# Designing a minibinder for RNA 2',3'-cyclic phosphodiesterase

The target is RNA 2',3'-cyclic phosphodiesterase from Methylocaldum.

Target sequence: MSAEIKTLRLFFALWPDEEMRASLARLVDALKQTATGKWVKPENLHITLVFLGAVNEDRIASVNEVAEGIVAQPFELRLDRIEFWKKSGIICLSPTCTPVTLQNLANALTAELKRTGFVTENRPYRAHLTVARKGSPGVLSSRCLDDPICWSVRSFSLVESRTSRMGSLYQVRKIWNLPSR

Starting binder: MSEDERERILELRAFFLFMELAEAGKLSEEAIDAAEDIFDQMLTTYGQPYDEIESVEEFLALFQSN

Backbone model:
């Protein structure tokens, strides 16, 4: 096979650590009692900040440079709602109040990526964590959770998405820590 | 329009067509399963605006400059 320029499907995300992933997995297990769907594997649970789509491999350095220039502090995120998006079949968790720091992080990434020549969307950022596709919520409707998930966010990640016959494969490529203080 | 930009627009159009065909009941379950894995991140990212939007032109407008 010849040397061809490779594209990677990339996005920026908040990626749970082991404790947070375990908490989310327990919530998902509880949701399975009242809803059906194609449940997201625990290792794939995340909150997307910006979806880039197909990125030529030689532009990855520019993507990294965008992230290196981002200034944001750690923040607390409270996922206290569950939502069902009827036409798309998505079941997700969301915050009633999006932290200002989260909003600013997503907006800054989007703005800098646009300045660097990437296609980005113009709609307001809406934080959510997808837990299922092809959802049939049963008695589940959009509502407040009885036991909200509290996530202490201290980093954001660049993630590669690949598709296999076994489903979506996500690989964290790089992590940027949010400086405390 | 750059090649990256053209490819992105094509992906967005393909995603919207998939959602329309699936909603209309014109795809088998096997086809839906395969397409959803391909469009996994688009489903999670654009599923909410899709629920509120009626046309591909309206969907693509989300990606126009102000």
């Amino acid at each position: 096979m010849s040397a061809e320029i490779k594209t990677l499907r990339l996005f920026f995300a908040l990626w749970p650590d082991e404790e947070m992933r375990a908490s989310l997995a327990r919530l998902v297990d509880a949701l399975k009692q009242t809803a059906t769907g194609k449940w997201v594997k625990p290792e794939n649970l995340h909150i997307t900040l910006v979806f880039l789509g197909a990125v030529n491999e030689d532009r990855i350095a520019s993507v990294n440079e965008v992230a290196e220039g981002i200034v944001a502090q750690p923040f607390e995120l409270r996922l206290d709602r569950i939502e069902f998006w009827k036409k798309s079949g998505i079941i997700c968790l969301s915050p009633t109040c999006t932290p200002v720091t989260l909003q600013n992080l997503a907006n800054a990434l989007t703005a800098e990526l646009k300045r660097t020549g990437f296609v980005t969307e113009n709609r307001p950022y809406r934080a959510h964590l997808t837990v299922a596709r092809k959802g049939s919520p049963g008695v589940l409707s959009s509502r407040c959770l009885d036991d909200p998930i509290c996530w202490s966010v201290r980093s954001f990640s660049l993630v590669e998405s690949r598709t296999s016959r076994m489903g979506s494969l996500y690989q964290v490529r790089k992590i940027w820590n949010l400086p405390s203080r | 329009m750059s090649e990256d930009e053209r490819e992105r627009i094509l992906e967005l159009r393909a995603f919207f067509l998939f959602m329309e065909l699936a909603e209309a009941g014109k795809l088998s379950e096997e086809a839906i399963d395969a397409a959803e894995d391909i469009f996994d991140q688009m489903l999670t990212t654009y599923g909410q605006p899709y629920d509120e939007i009626e046309s591909v032109e309206e969907f693509l407008a989300l990606f126009q400059s102000n």

Nothing here is measured: every structure and every effect on binding is a computed prediction.

## Mutant 1

Problem: The starting binder is our first template, the design to beat. Is binding preserved when we mutate I to E at position 32?

Solution: No, predicted binding is reduced, and the template stays. Binder I32 rests against target K134. Glutamate might seem a natural partner for lysine, but the mutant cannot be placed reliably, so its contacts offer no explanation.

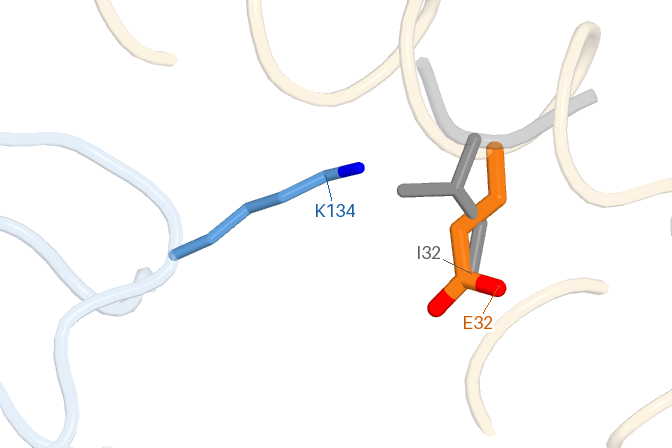
I (gray) to E (orange) at position 32, overlaid on the template's pose, with target K134 in blue. Here and below, any dashes link polar atoms that lie close in one sampled model; a bond that most other predictions lack is treated as absent in the text.

## Mutant 2

Problem: What do Q to P at position 48 and L to A at position 62 do to the interaction?

Solution: They are predicted to loosen it, so neither is kept. Binder Q48 lies against target W85 and R126, while binder L62 meets target N122 and R123. The mutant's placement is uncertain. Proline may distort helix 2, though the two effects cannot be separated.

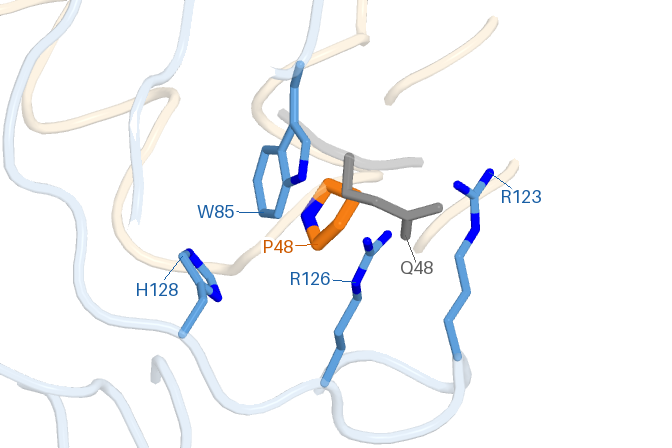
Q to P at position 48, with target W85, R123, R126 and H128.

## Mutant 3

Problem: What is the net effect of T to N at position 44?

Solution: A net gain in predicted binding, making this mutant the template. Binder T44 touches target T130 and hydrogen-bonds through its backbone to target H128. Asparagine keeps that bond and adds hydrogen bonds to target T48, H128 and T130. Its amide, both donor and acceptor, probably reaches polar partners that threonine cannot. The backbone of binder E36 also gains a bond to target R133.

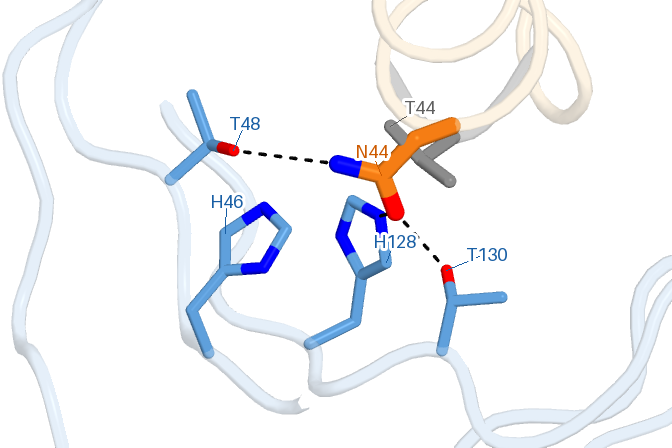
T to N at position 44, with target H46, T48, H128 and T130.

## Mutant 4

Problem: Is binding preserved with R to L at position 8, E to Q at 29, Y to I at 46 and D to N at 51?

Solution: No, predicted binding falls sharply, and the template stands. Binder R8 and Y46 both contact target F51, binder E29 forms a salt bridge with target K134, and binder D51 hydrogen-bonds to the target's K86–S88 loop. The mutant finds no dependable fit. Removing those charges or the aromatic ring could be responsible.

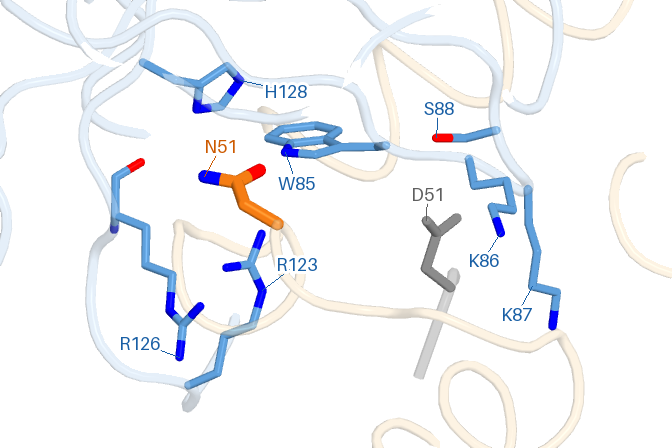
D to N at position 51, overlaid on the template's pose, with target W85, K86, K87 and S88.

## Mutant 5

Problem: What happens to the interaction with E to K at position 36, L to K at 43, Q to P at 48 and N to Q at 66?

Solution: The modelled interaction loosens greatly, so we discard the set. Binder E36 and L43 both meet target R133, with target K134 alongside, and lysines here may be repelled. Proline again replaces binder Q48, while binder N66 has no lasting contact to lose. Without a trustworthy mutant structure, the cause remains open.

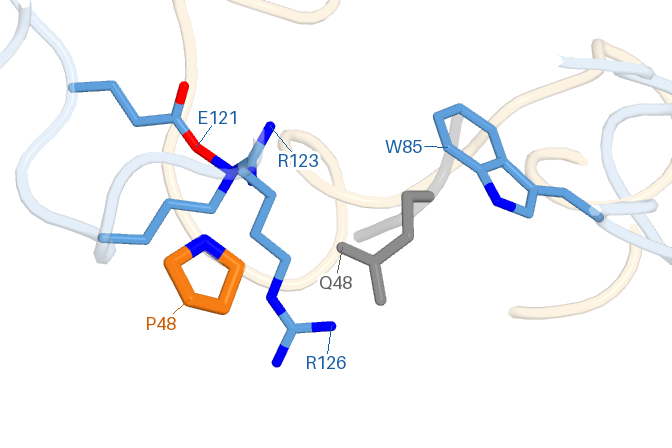
Q to P at position 48, overlaid on the template's pose, with target W85, E121, R123 and R126.

## Mutant 6

Problem: What is the net effect of E to D at position 5, I to V at 38, N to R at 44 and L to M at 62?

Solution: A large net loss in predicted binding, and nothing carries forward. The mutant's contacts are unresolved. The mutations at 5, 38 and 62 are chemically mild, whereas arginine may be too long for the site binder N44 occupies among target T48, H128 and T130. That makes it a suspect, though an unproven one.

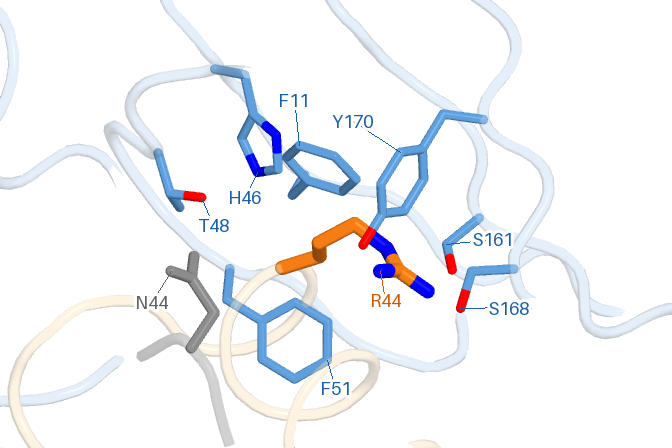
N to R at position 44, overlaid on the template's pose, with target F11, H46, T48, F51 and Y170.

## Mutant 7

Problem: Does binding hold with E to L at position 36 and I to A at position 38?

Solution: No, it is predicted to be much weaker, and we keep the template. Binder E36 lies along target K134, while binder I38 only grazes target R9 and T163. No clear arrangement emerges for the mutant, but losing an acid beside a lysine plausibly contributes.

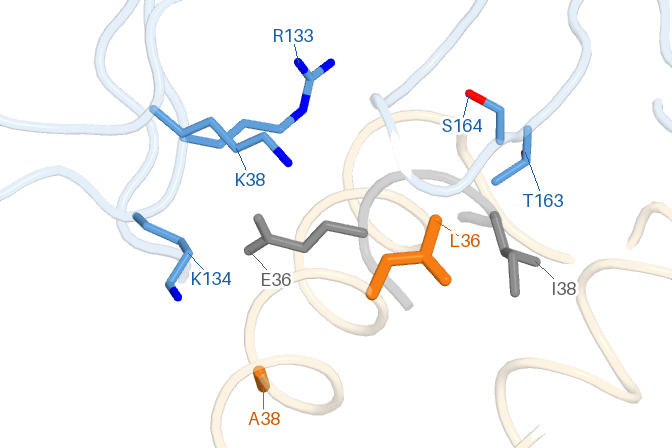
E to L at position 36 and I to A at 38, with target K38, R133, K134 and T163.

## Mutant 8

Problem: What do D to E at position 4, E to A at 11, Y to R at 46 and P to A at 49 do to the interaction?

Solution: They loosen it severely in the prediction and are dropped. Binder D4 pairs with target R59, binder E11 brushes target A54, binder Y46 contacts target F51 and E121, and binder P49 meets target R123. Losing the aromatic contact may matter, but the mutant's position is too uncertain to tell.

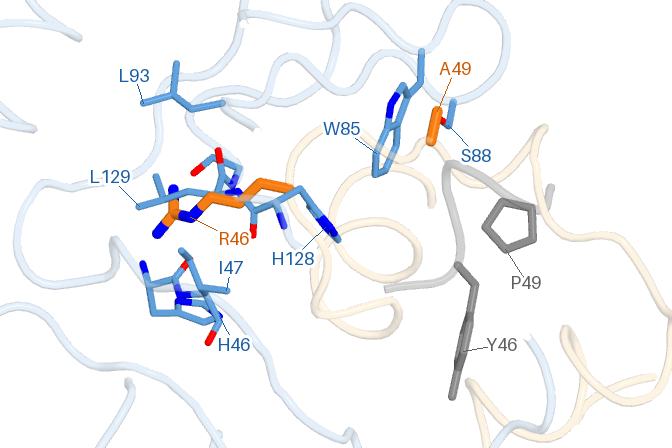
Y to R at position 46 and P to A at 49, overlaid on the template's pose, with target H46, W85, S88 and H128.

## Mutant 9

Problem: What is the net effect of L to G at position 21 and Q to G at position 48?

Solution: A large net loss in computed binding, leaving the template unchanged. Binder L21 has no persistent target contact, while glycine at 48 removes the side chain lying against target W85 and R126. Glycines may also destabilize both helices, although no reliable complex is available to show this.

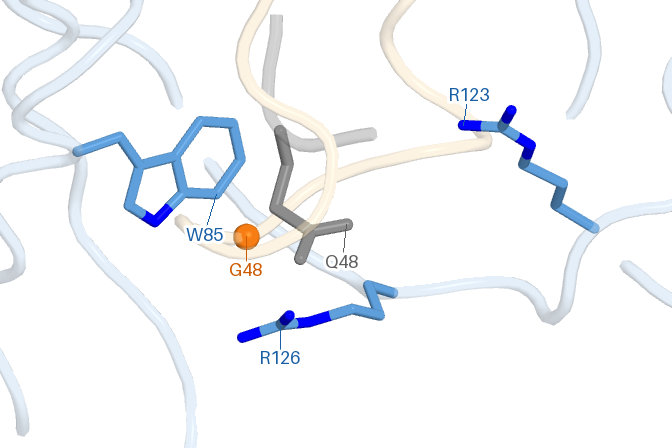
Q to G at position 48, with target W85, R123 and R126.

## Mutant 10

Problem: Is binding preserved with Q to W at position 41?

Solution: No, predicted binding is greatly reduced, so glutamine stays. Binder Q41 nestles against target F11 and F51 and hydrogen-bonds to target H46, T48 and Y170. The mutant has no convincing placement. Tryptophan is bulkier and probably cannot reproduce the amide's bonding pattern.

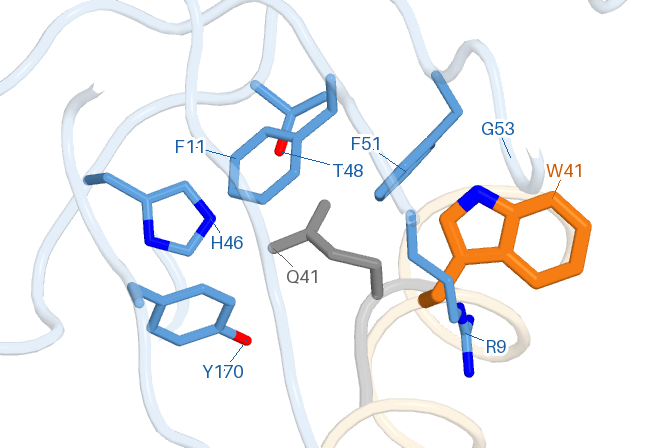
Q to W at position 41, with target F11, H46, T48, F51 and Y170.

## Mutant 11

Problem: How does the interaction respond to Q to I at position 41 and N to Y at position 66?

Solution: It is predicted to loosen greatly, and both mutations are set aside. The new contacts are unknown, but isoleucine's side chain cannot hydrogen-bond to target H46, T48 or Y170. Together with mutant 10, this suggests the site needs the amide, although the tyrosine at the binder's end may contribute.

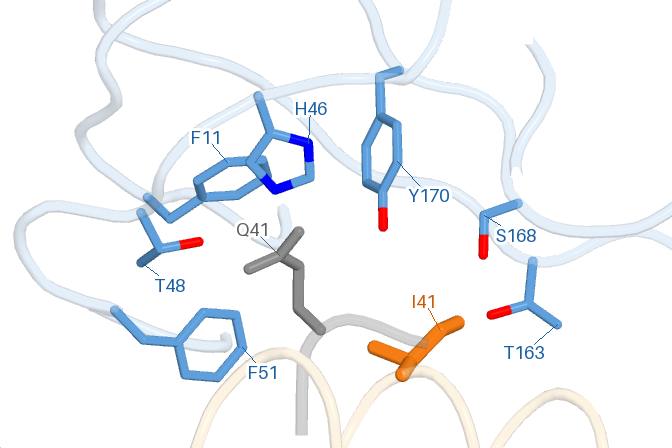
Q to I at position 41, with target F11, H46, T48, F51 and Y170.

## Mutant 12

Problem: What is the net effect of E to M at position 36?

Solution: A large net loss in predicted binding, so glutamate remains. Binder E36 sits beside target R133 and K134, and the mutant settles into no definite position. Lysine, leucine and now methionine alone all accompany large losses here, suggesting that this basic patch favors a negative charge.

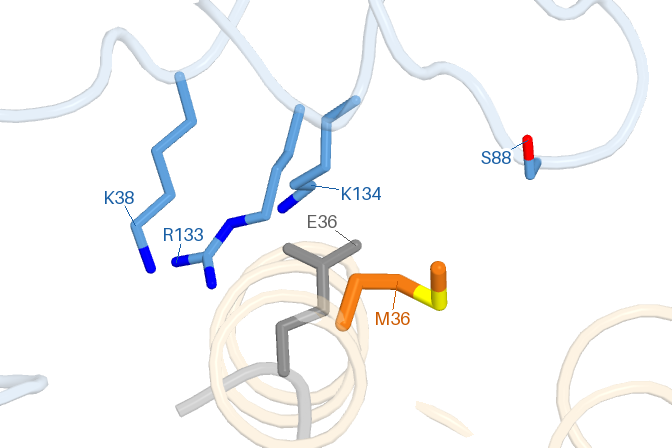
E to M at position 36, overlaid on the template's pose, with target K38, S88, R133 and K134.

## Mutant 13

Problem: Is binding preserved with D to N at position 37?

Solution: No, computed binding drops steeply, and aspartate is retained. Binder D37 forms salt bridges with target K38 and R133. The mutant cannot be positioned with confidence, but asparagine is nearly the same size and neutral, which points to charge as the requirement.

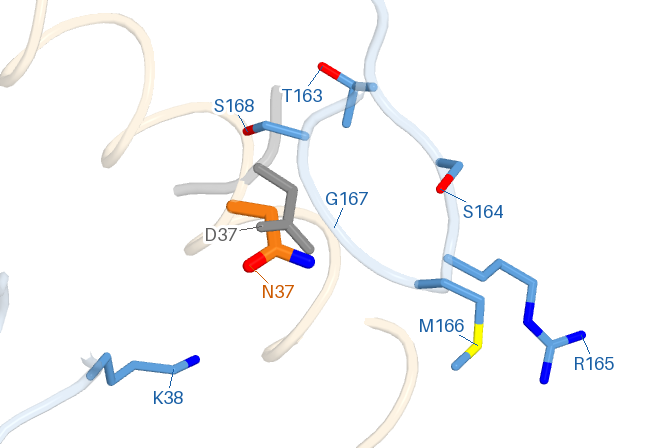
D to N at position 37, with target K38, T163, G167 and S168.

## Mutant 14

Problem: What do P to Y at position 49 and L to A at position 62 do to the interaction?

Solution: They are predicted to tighten it, and both enter the template. Tyrosine keeps proline's contact with target R123. Alanine only skims that arginine, and its backbone bond to target N122 disappears. Binder E52 gains a salt bridge with target R126 and binder F59 reaches target R123, while binder T45 and Q64 lose backbone bonds. Replacing proline may let helix 2 settle differently, but neither mutation can be credited alone.

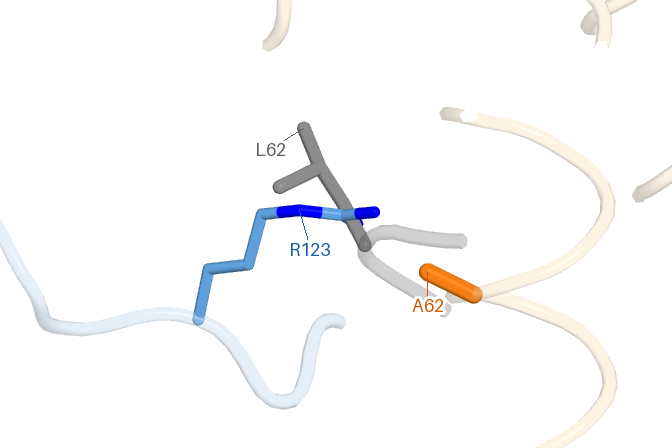
L to A at position 62, with the earlier binder overlaid on the new pose beside target R123.

## Mutant 15

Problem: What is the net effect of L to K at position 43, Y to F at 46, Y to E at 50 and E to Q at 52?

Solution: A large net loss in predicted binding, so the template holds. Binder L43 contacts target R133, where lysine may be repelled, and glutamine cannot keep binder E52's salt bridge with target R126. Binder Y46 and Y50 lean on target F51 and K87, respectively. With the mutant's geometry unresolved, any of these could matter.

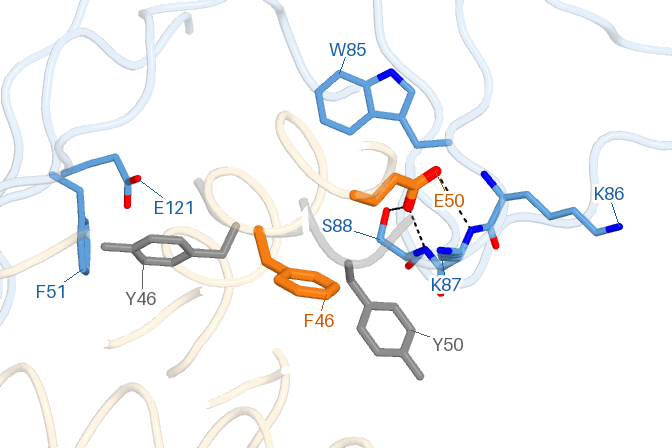
Y to E at position 50 and Y to F at 46, with target F51, K87 and E121.

## Mutant 16

Problem: Is binding preserved with Q to W at position 48?

Solution: No, predicted binding is reduced, and the template stays. Tryptophan keeps contact with target W85 and R126 and adds target R123, but loses glutamine's hydrogen bond to R126. Binder N44 loses its side-chain bond to target H128, and binder F59 leaves target R123. These losses apparently outweigh new backbone bonds from binder Y50, I53 and A62 in this setting.

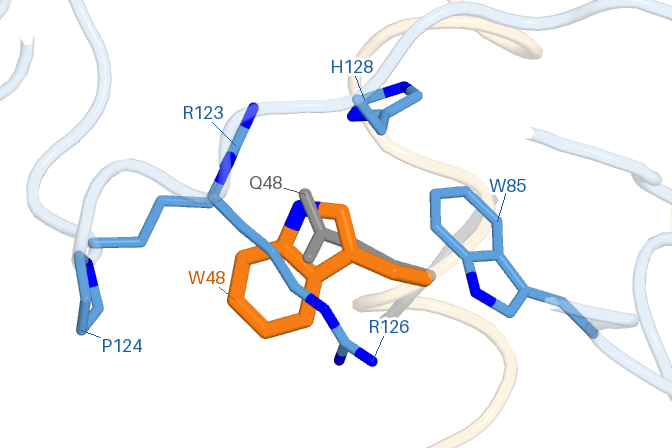
Q to W at position 48, with target W85, R123, R126 and H128.

## Mutant 17

Problem: What happens to the interaction with E to K at position 20, I to A at 38, Q to W at 48 and S to T at 55?

Solution: It is predicted to tighten, and all four carry forward. Binder W48 makes the same contacts as in mutant 16. Binder K20 brings a like charge near target K87, while binder A38 remains marginal to the interface and T55 has no steady partner. In helix 1, binder D4 gains a hydrogen bond to target N56, and binder R8 gains one to target F51's backbone, plus contact with target G53. Binder F59 again leaves target R123.

Since tryptophan alone is unfavorable, its companions evidently matter, perhaps by repositioning helix 1. Their own contacts do not explain the gain.

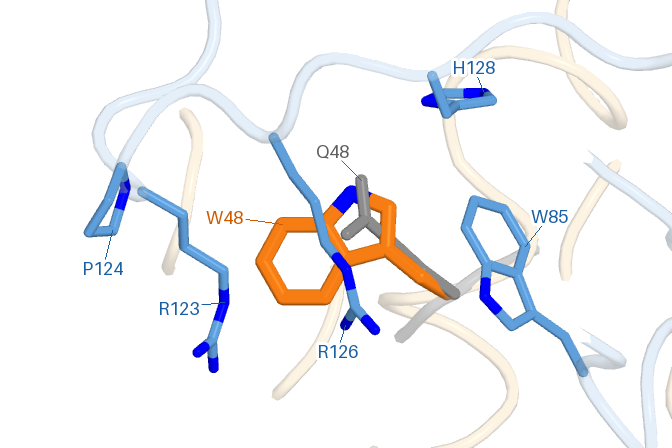
Q to W at position 48, with target W85, R123, P124 and R126.

## What this target wants

Mutant 17 is the best design overall, with far better predicted binding than the start. It carries K20, A38, N44, W48, Y49, T55 and A62.

Final binder: MSEDERERILELRAFFLFMKLAEAGKLSEEAIDAAEDAFDQMLNTYGWYYDEIETVEEFLAAFQSN

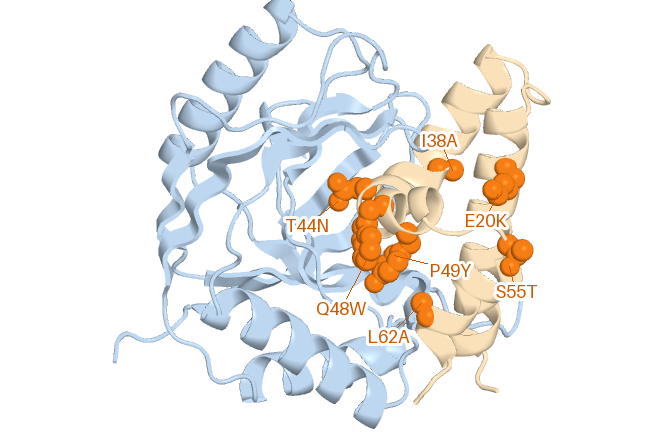
The final complex, with the target pale blue, the binder pale orange and side chains that differ from the start as orange spheres.

The predictions favor amides at the heart of helix 2: binder Q41 bonding to target H46, T48 and Y170, and binder N44 to target T48 and T130. They also favor acids at binder positions 36 and 37, facing target K38, R133 and K134. Single mutations support all four choices.

Less directly, they favor retaining binder R8 and Y46 against target F51, binder D51 at the target's K86–S88 loop, and binder D4 and E52 opposite target R59 and R126, respectively. Aromatic side chains at binder positions 48 and 49 cover target R123, but accompany gains only in combination with other mutations.

The predictions argue against removing the negative charge at binder position 36 or 37 and against hydrophobic replacements at 41. More tentatively, they disfavor lysine at 43, arginine at 44, and proline or glycine at 48.